Interviewer: The target is a DeoR/GlpR family DNA-binding transcription regulator from Bacillaceae.

Target sequence: MWVDILFTSAYAFNLKDGLTDFSYYEVELKRKMVSVSNKIIALLDHSKMDKSSIATFAKTEEIDLLITDKEPTTEIIQYFHDEGKNLEIAK

Starting minibinder: DERRRDDDDDAKALKQLFDSALYDEDKVAKAETGGRIIAVLLNFSKGDEDQAEKLFKVALKVAKKFKKKD

The predicted pose of the binder on its target:
């Protein structure tokens, strides 16, 4: 199977560790889906920001678009801007 | 109105997948829209439906722009 667009949430996110989750089962599933997906859109509310969990299922550079409900830290904004990637605030 | 049917179909499919993913243990849903495959993996342990709906609305808007590229 090949996926054009993957919308995924995560338990936690930070620039160093990327998208992380708390269950190895969830991480394995999400890693497989990321590996067959062309575009990765992260759907994260502000409570998930600057945190980390058990294991990474997608590196930060694998995210093509971050959608969140509040403005994240300046470091996150700067990263997506410097990489030419999109960041959207859903208010 | 010439391309609105495709956009409406995409939005309906994504909403349907979003609703399904909230209640399914597999948490994998896909839709086919105009020959593209869209998958949704969502993890809402607390059932924060208002927050999820806001994020999903923006995701629909953005997904329409991606489907025109390649």
């Amino acid at each position: 199977m090949w996926v054009d667009i993957l919308f995924t949430s995560a338990y936690a996110f930070n620039l160093k560790d990327g998208l992380t989750d708390f269950s190895y089962y969830e991480v394995e599933l999400k890693r497989k889906m990321v590996s067959v997906s062309n575009k990765i859109i992260a759907l994260l509310d502000h409570s998930k920001m600057d945190k980390s969990s058990i294991a990474t299922f997608a590196k930060t550079e694998e995210i093509d678009l971050l959608i969140t409900d509040k403005e994240p830290t300046t470091e996150i904004i700067q990263y997506f801007h410097d990489e030419g990637k999109n960041l959207e605030i859903a208010k | 109105d010439e391309r609105r049917r495709d956009d409406d179909d995409d939005a309906k499919a994504l909403k349907q997948l979003f609703d399904s993913a909230l209640y399914d243990e597999d948490k994998v849903a896909k839709a086919e829209t105009g020959g593209r495959i869209i998958a949704v993996l969502l993890n809402f342990s607390k059932g924060d439906e208002d927050q999820a709906e806001k994020l999903f609305k923006v995701a629909l808007k953005v997904a329409k722009k991606f489907k025109k590229k390649d």

Designer: All structures and binding effects discussed here are computed predictions, not measurements.

Interviewer: Any binding penalty from mutating the binder's Ala63 to Tyr?

Designer: Yes, a predicted penalty, so the starting design remains our template. Neither version of this second-helix position gives a reliable placement on the target, so contacts cannot explain it.

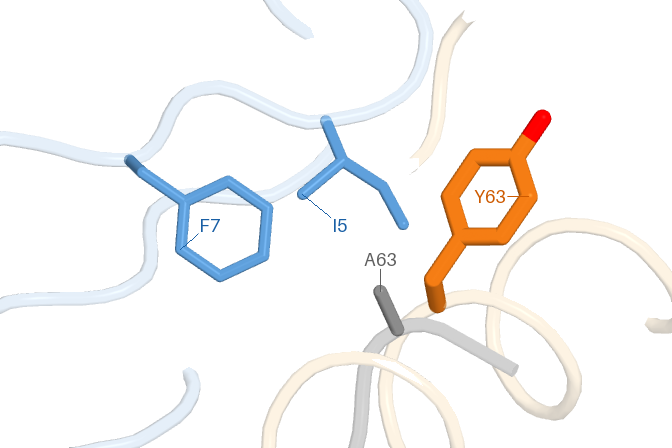
Ala63 to Tyr near target Ile5 and Phe7, with the old side chain gray, the new one orange and target residues blue. These views use one predicted model apiece and draw its polar contacts as dashes; the text follows the consensus of the predictions, so the two can differ.

Interviewer: Do Leu14 to Val and Gly35 to Gln make the binder stick better?

Designer: No, predicted binding worsens. One sits in the first helix, the other in a loop, and with the docking still uncertain I cannot blame either.

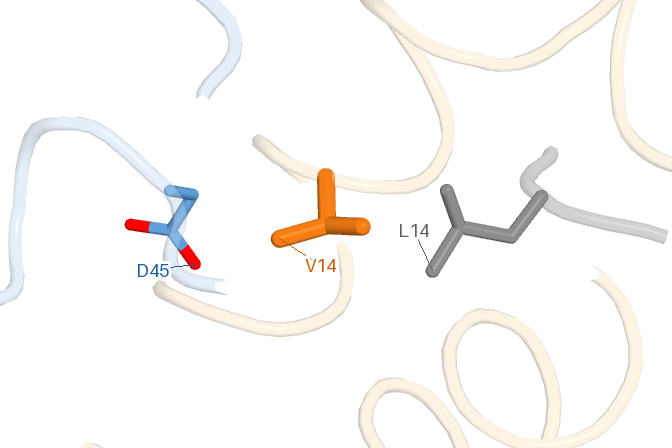
Leu14 to Val with target Asp45, the old binder overlaid on the new pose.

Interviewer: Is Asp26 to Gly a help, a hindrance or neither?

Designer: A predicted help, and it becomes the template. The binder now adopts a credible pose, although this loop glycine only grazes target Leu29. Extra backbone freedom or the loss of a charge may let it settle.

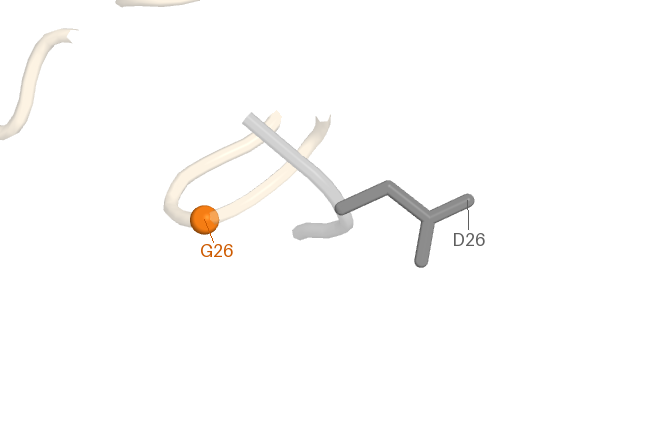
Asp26 to Gly, with no target residue close enough to draw.

Interviewer: Any penalty from Ile38 to Phe with Val40 to Ile?

Designer: Yes, a computed penalty. In the template's second strand, both residues rest against target Phe7, and Ile38 also meets target Ile5. The variant no longer docks reliably, perhaps because one or both larger side chains crowd that patch.

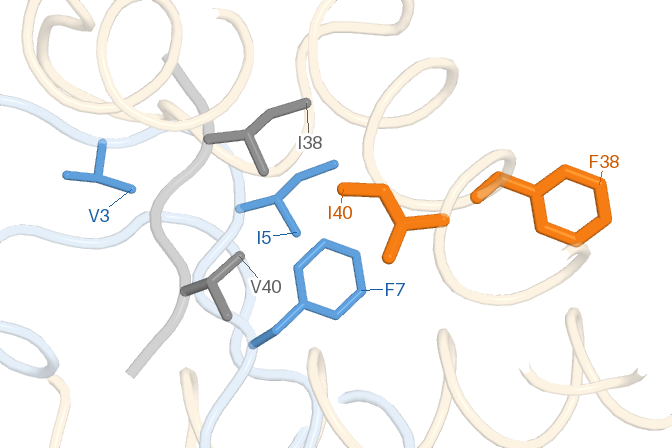
Ile38 to Phe and Val40 to Ile, overlaid on the earlier pose, with target Val3, Ile5 and Phe7.

Interviewer: Does Val40 to Pro with Leu60 to Ser improve binding?

Designer: No, predicted binding is far worse, and no dependable pose remains. Proline lacks a backbone NH and could distort the strand beside target Phe7. Leu60 has no lasting target contact but may support the binder's fold, so either could be responsible.

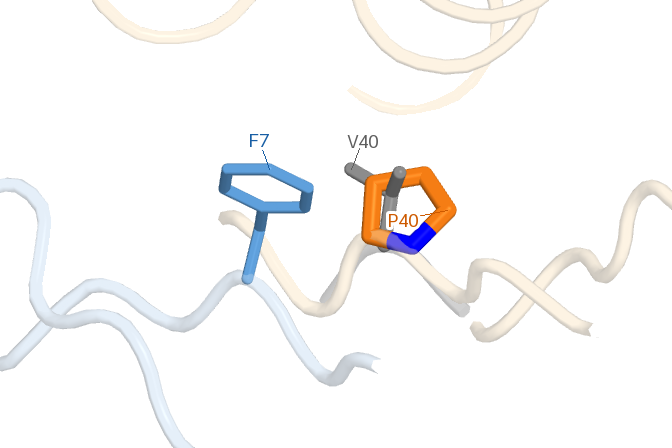
Val40 to Pro beside target Phe7.

Interviewer: What is your verdict on Arg36 to Leu?

Designer: Neither help nor hindrance in the prediction, so the template stays. Both side chains lie against target Asp4, suggesting this strand position does not need a positive charge. Binder Phe18 and Ala63 pick up target Phe7 without a net benefit.

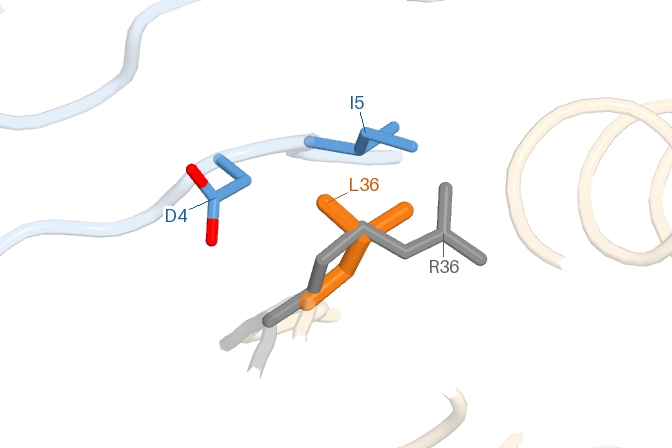
Arg36 to Leu with target Asp4 and Ile5.

Interviewer: Any cost from Lys27 to Glu, Gln51 to Thr and Phe66 to Ile together?

Designer: None; it's a predicted bonus, and all three enter the template. In the second helix, Thr51 gives up glutamine's hydrogen bond to target Asp69 but touches both that residue and target Asp45. Loop residue 66 keeps target Ile5 and Lys39 while losing Ile41, and residue 27 stays off the interface. Elsewhere, binder Phe18 and Ala63 gain target Phe7. No single mutation can take the credit.

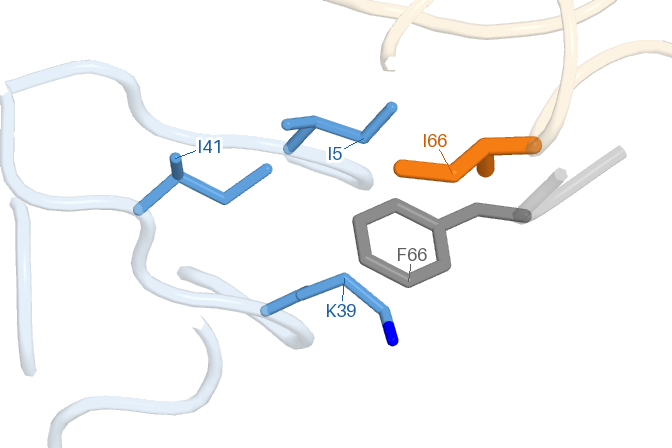
Phe66 to Ile with target Ile5, Lys39 and Ile41.

Interviewer: Does Leu41 to Val make the binder hold on better?

Designer: Yes, modelled binding improves, and Val41 is carried forward. It preserves backbone hydrogen bonds with target Phe7 and Ser9 and contact with target Lys30, while losing target Leu29 and a bond to Thr8. Since contacts shrink, I suspect the gain comes from valine's beta-branched shape, which favors strands.

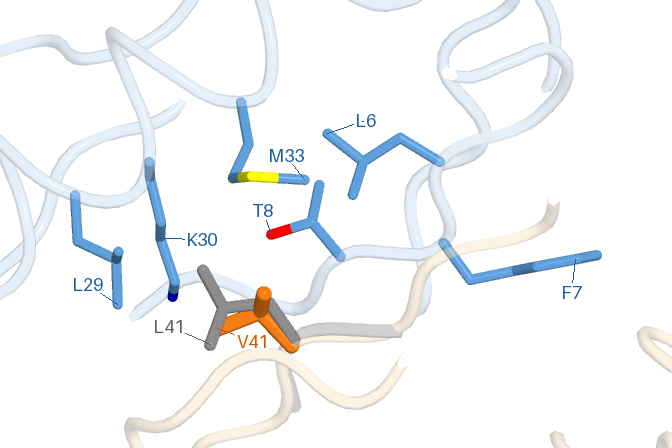
Leu41 to Val among target Leu6, Phe7, Thr8, Leu29, Lys30 and Met33.

Interviewer: Does Ala63 to Leu help or hinder?

Designer: It hinders predicted binding. Alanine nestles against target Phe7, whereas leucine loses that contact and merely brushes target Ile5. Together with the tyrosine result, this suggests room for only a small side chain.

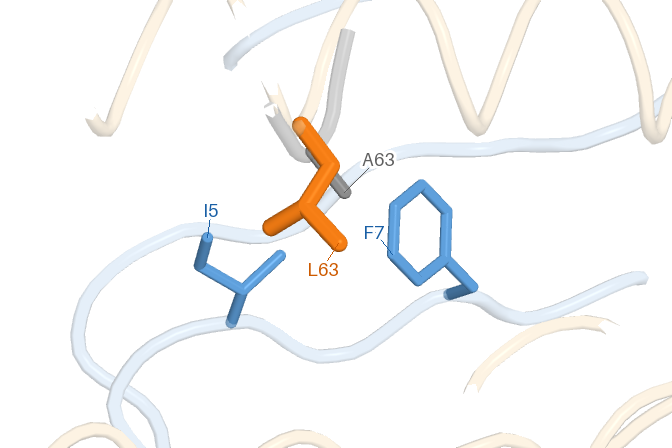
Ala63 to Leu near target Ile5 and Phe7.

Interviewer: Any penalty from Asp70 to Asn?

Designer: Yes, a predicted one. The binder's last residue makes no persistent target contact in either form, and packing is actually gained elsewhere, so the contacts leave this unexplained.

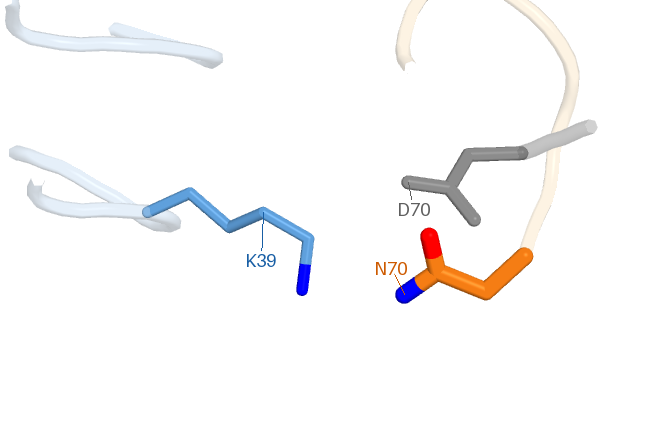
Asp70 to Asn with target Lys39.

Interviewer: Do Arg36 to Leu, Ile37 to Thr and Ala59 to Ser tighten binding?

Designer: No, it is expected to weaken. Strand residues 36 and 37 keep their contacts, and helix residue 59 still meets target Phe7. A hydroxyl may be unwelcome against that ring, but this variant does not isolate it.

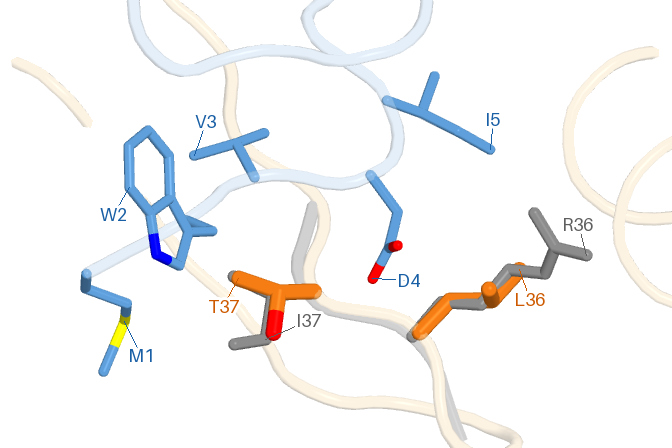
Ile37 to Thr and Arg36 to Leu with target Met1, Trp2, Val3, Asp4 and Ile5.

Interviewer: Your verdict on Ile37 to Val with Ala59 to Trp?

Designer: A large predicted hindrance. Val37 preserves the strand contacts. Trp59 reaches target Leu43 as well as Phe7, but binder Phe18, Thr51 and Val58 lose target Phe7, Asp69 and Glu88, respectively. The bulky ring may be displacing the helix.

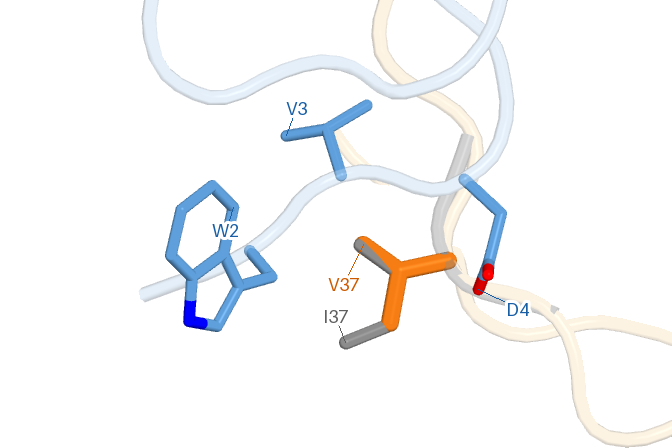
Ile37 to Val beside target Trp2, Val3 and Asp4.

Interviewer: Any penalty from Ile37 to Thr with Gly47 to Val?

Designer: None; it's a computed bonus, and this becomes the template. Thr37 retains contact with target Val3 and backbone bonds to target Asp4 and Ile5. Loop residue 47 newly touches target Asp45, and binder Asp48 no longer sits close to that like charge. Both effects could help, though the mutations are not separated.

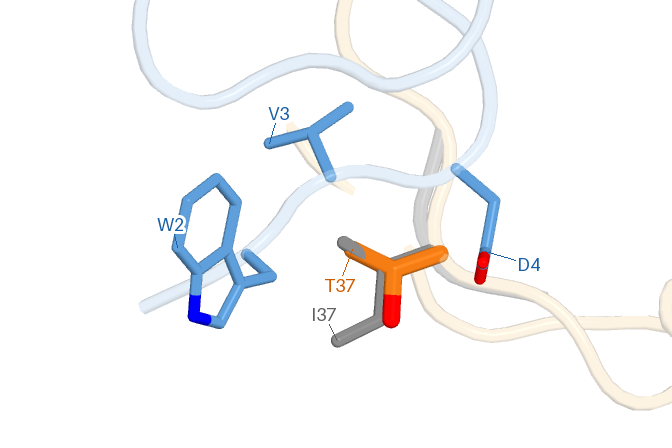
Ile37 to Thr beside target Trp2, Val3 and Asp4.

Interviewer: Does the binder stick better with Asp24 to Lys, Phe56 to Arg and Leu60 to Ala?

Designer: No, predicted binding worsens. None of these positions consistently touches the target before or after. Removing two hydrophobic residues from the second helix might weaken the binder's own core.

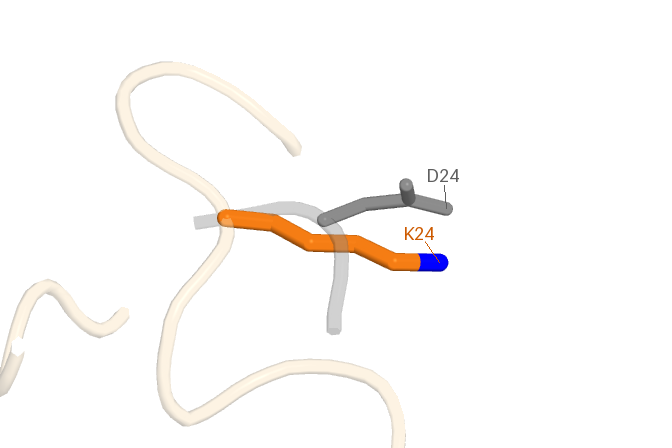
Asp24 to Lys, with no target residue within drawing range.

Interviewer: Is Leu14 to Phe a help, a hindrance or neither?

Designer: A major hindrance in the prediction. Neither residue steadily engages the target, so direct contacts offer no explanation. The larger ring may disturb how the first helix fits into the binder.

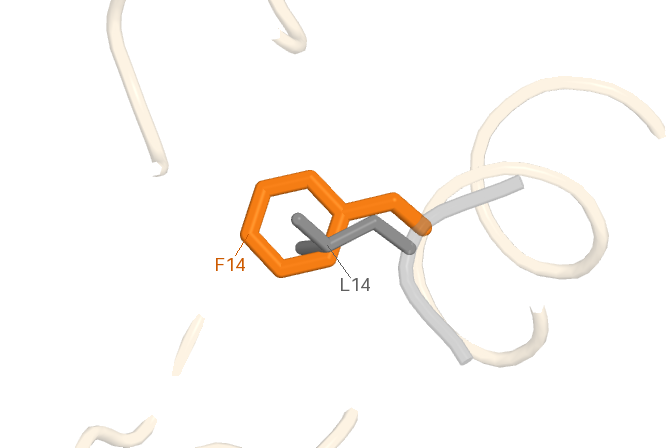
Leu14 to Phe, with no target residue near enough to show.

Interviewer: Any cost from Val41 to Ile?

Designer: None predicted, and no bonus either, so valine stays. Isoleucine keeps the backbone bonds and adds contacts with target Leu6 and Met33. Both are beta-branched, unlike leucine, which fits strand preference mattering more here than added contact.

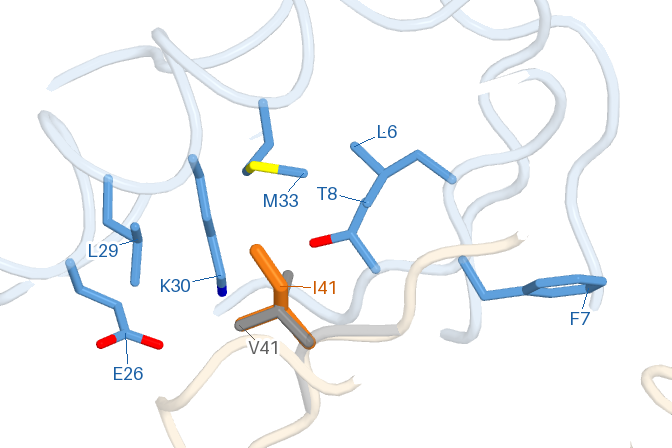
Val41 to Ile among target Leu6, Phe7, Thr8, Glu26, Leu29, Lys30 and Met33.

Interviewer: Does Ala59 to Met improve binding?

Designer: No, computed binding is far worse. Methionine touches target Phe7 and Leu43 as alanine does, but binder Phe18 loses target Phe7, just as with tryptophan. Taking the serine variant too, I infer that this site prefers something both small and nonpolar.

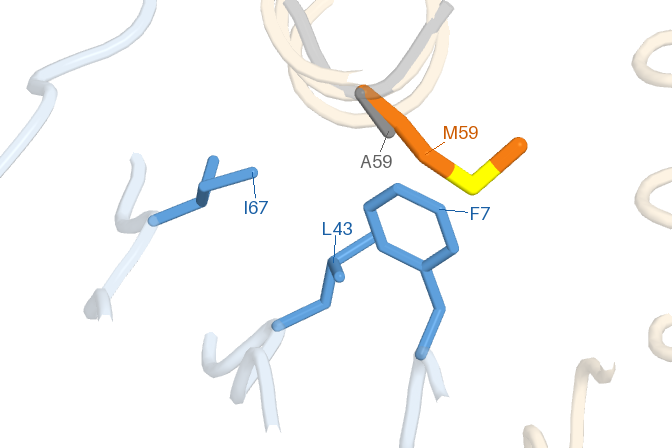
Ala59 to Met with target Phe7, Leu43 and Ile67.

Interviewer: How do you judge Leu55 to Phe?

Designer: A predicted hindrance. This helix residue keeps target Asp45, Ile67, Thr68 and Asp69 and adds Leu43, Leu44 and Ala90. However, binder Phe44, Val47 and Thr51 lose contacts, so the ring may gain ground at its neighbors' expense.

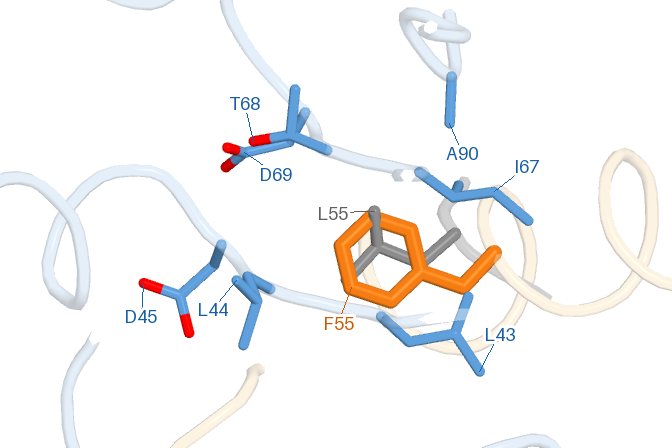
Leu55 to Phe among target Leu43, Leu44, Asp45, Ile67, Thr68, Asp69 and Ala90.

Interviewer: Any penalty from Lys46 to Asp?

Designer: None expected, and no bonus, so the template stands. The loop lysine has no stable target partner. Aspartate forms a salt bridge with target Lys48 but also approaches target Asp45, so attraction and repulsion may cancel.

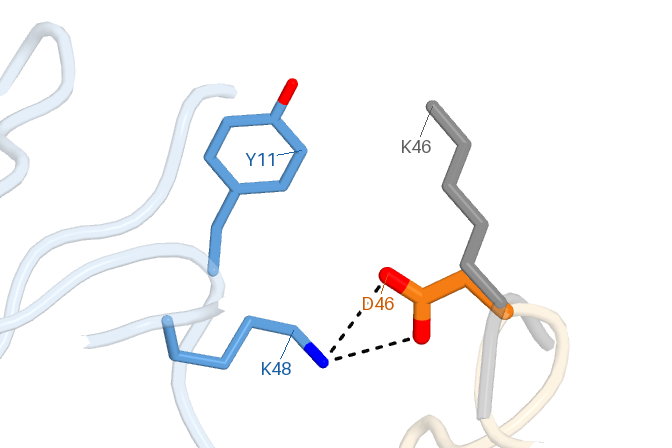
Lys46 to Asp with target Tyr11 and Lys48.

Interviewer: Which design comes out best overall?

Designer: The one carrying Asp26 to Gly, Lys27 to Glu, Ile37 to Thr, Leu41 to Val, Gly47 to Val, Gln51 to Thr and Phe66 to Ile. It is predicted to bind far better than the start, with a confidently modelled interface.

Final sequence: DERRRDDDDDAKALKQLFDSALYDEGEVAKAETGGRTIAVVLNFSKVDEDTAEKLFKVALKVAKKIKKKD

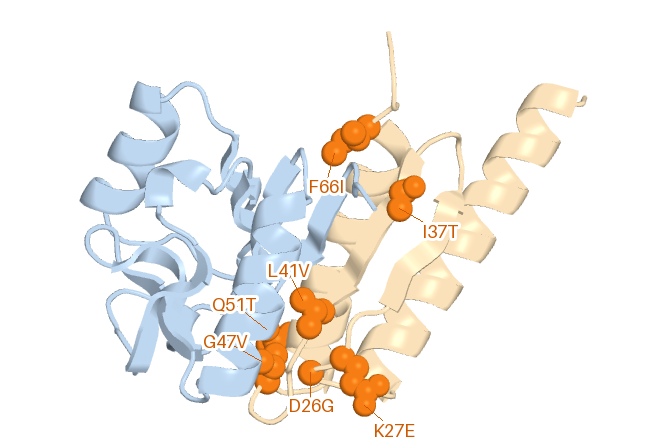
The final complex, with the target pale blue, the binder pale orange and side chains that differ from the start as orange spheres.

Interviewer: What does this target want from a binder?

Designer: The predictions favor a binder strand, residues 37 to 41, pairing through its backbone with target Asp4, Ile5, Phe7 and Ser9. Beta-branched residues appear to suit positions 37, 38, 40 and 41, with glycine favored over aspartate at loop position 26.

They also favor a nonpolar cluster around target Phe7, made of binder Phe18, Ile38, Val40 and the small Ala59 and Ala63. Farther along, binder Leu55 covers target Asp45 and Ile67 through Asp69, flanked by the uncharged Val47 and Thr51.

They argue against enlarging binder residues 14, 55, 59 or 63 and, less certainly, against proline in the strand or stripping hydrophobic residues from the second helix. Extra contacts alone do not reliably improve predicted binding.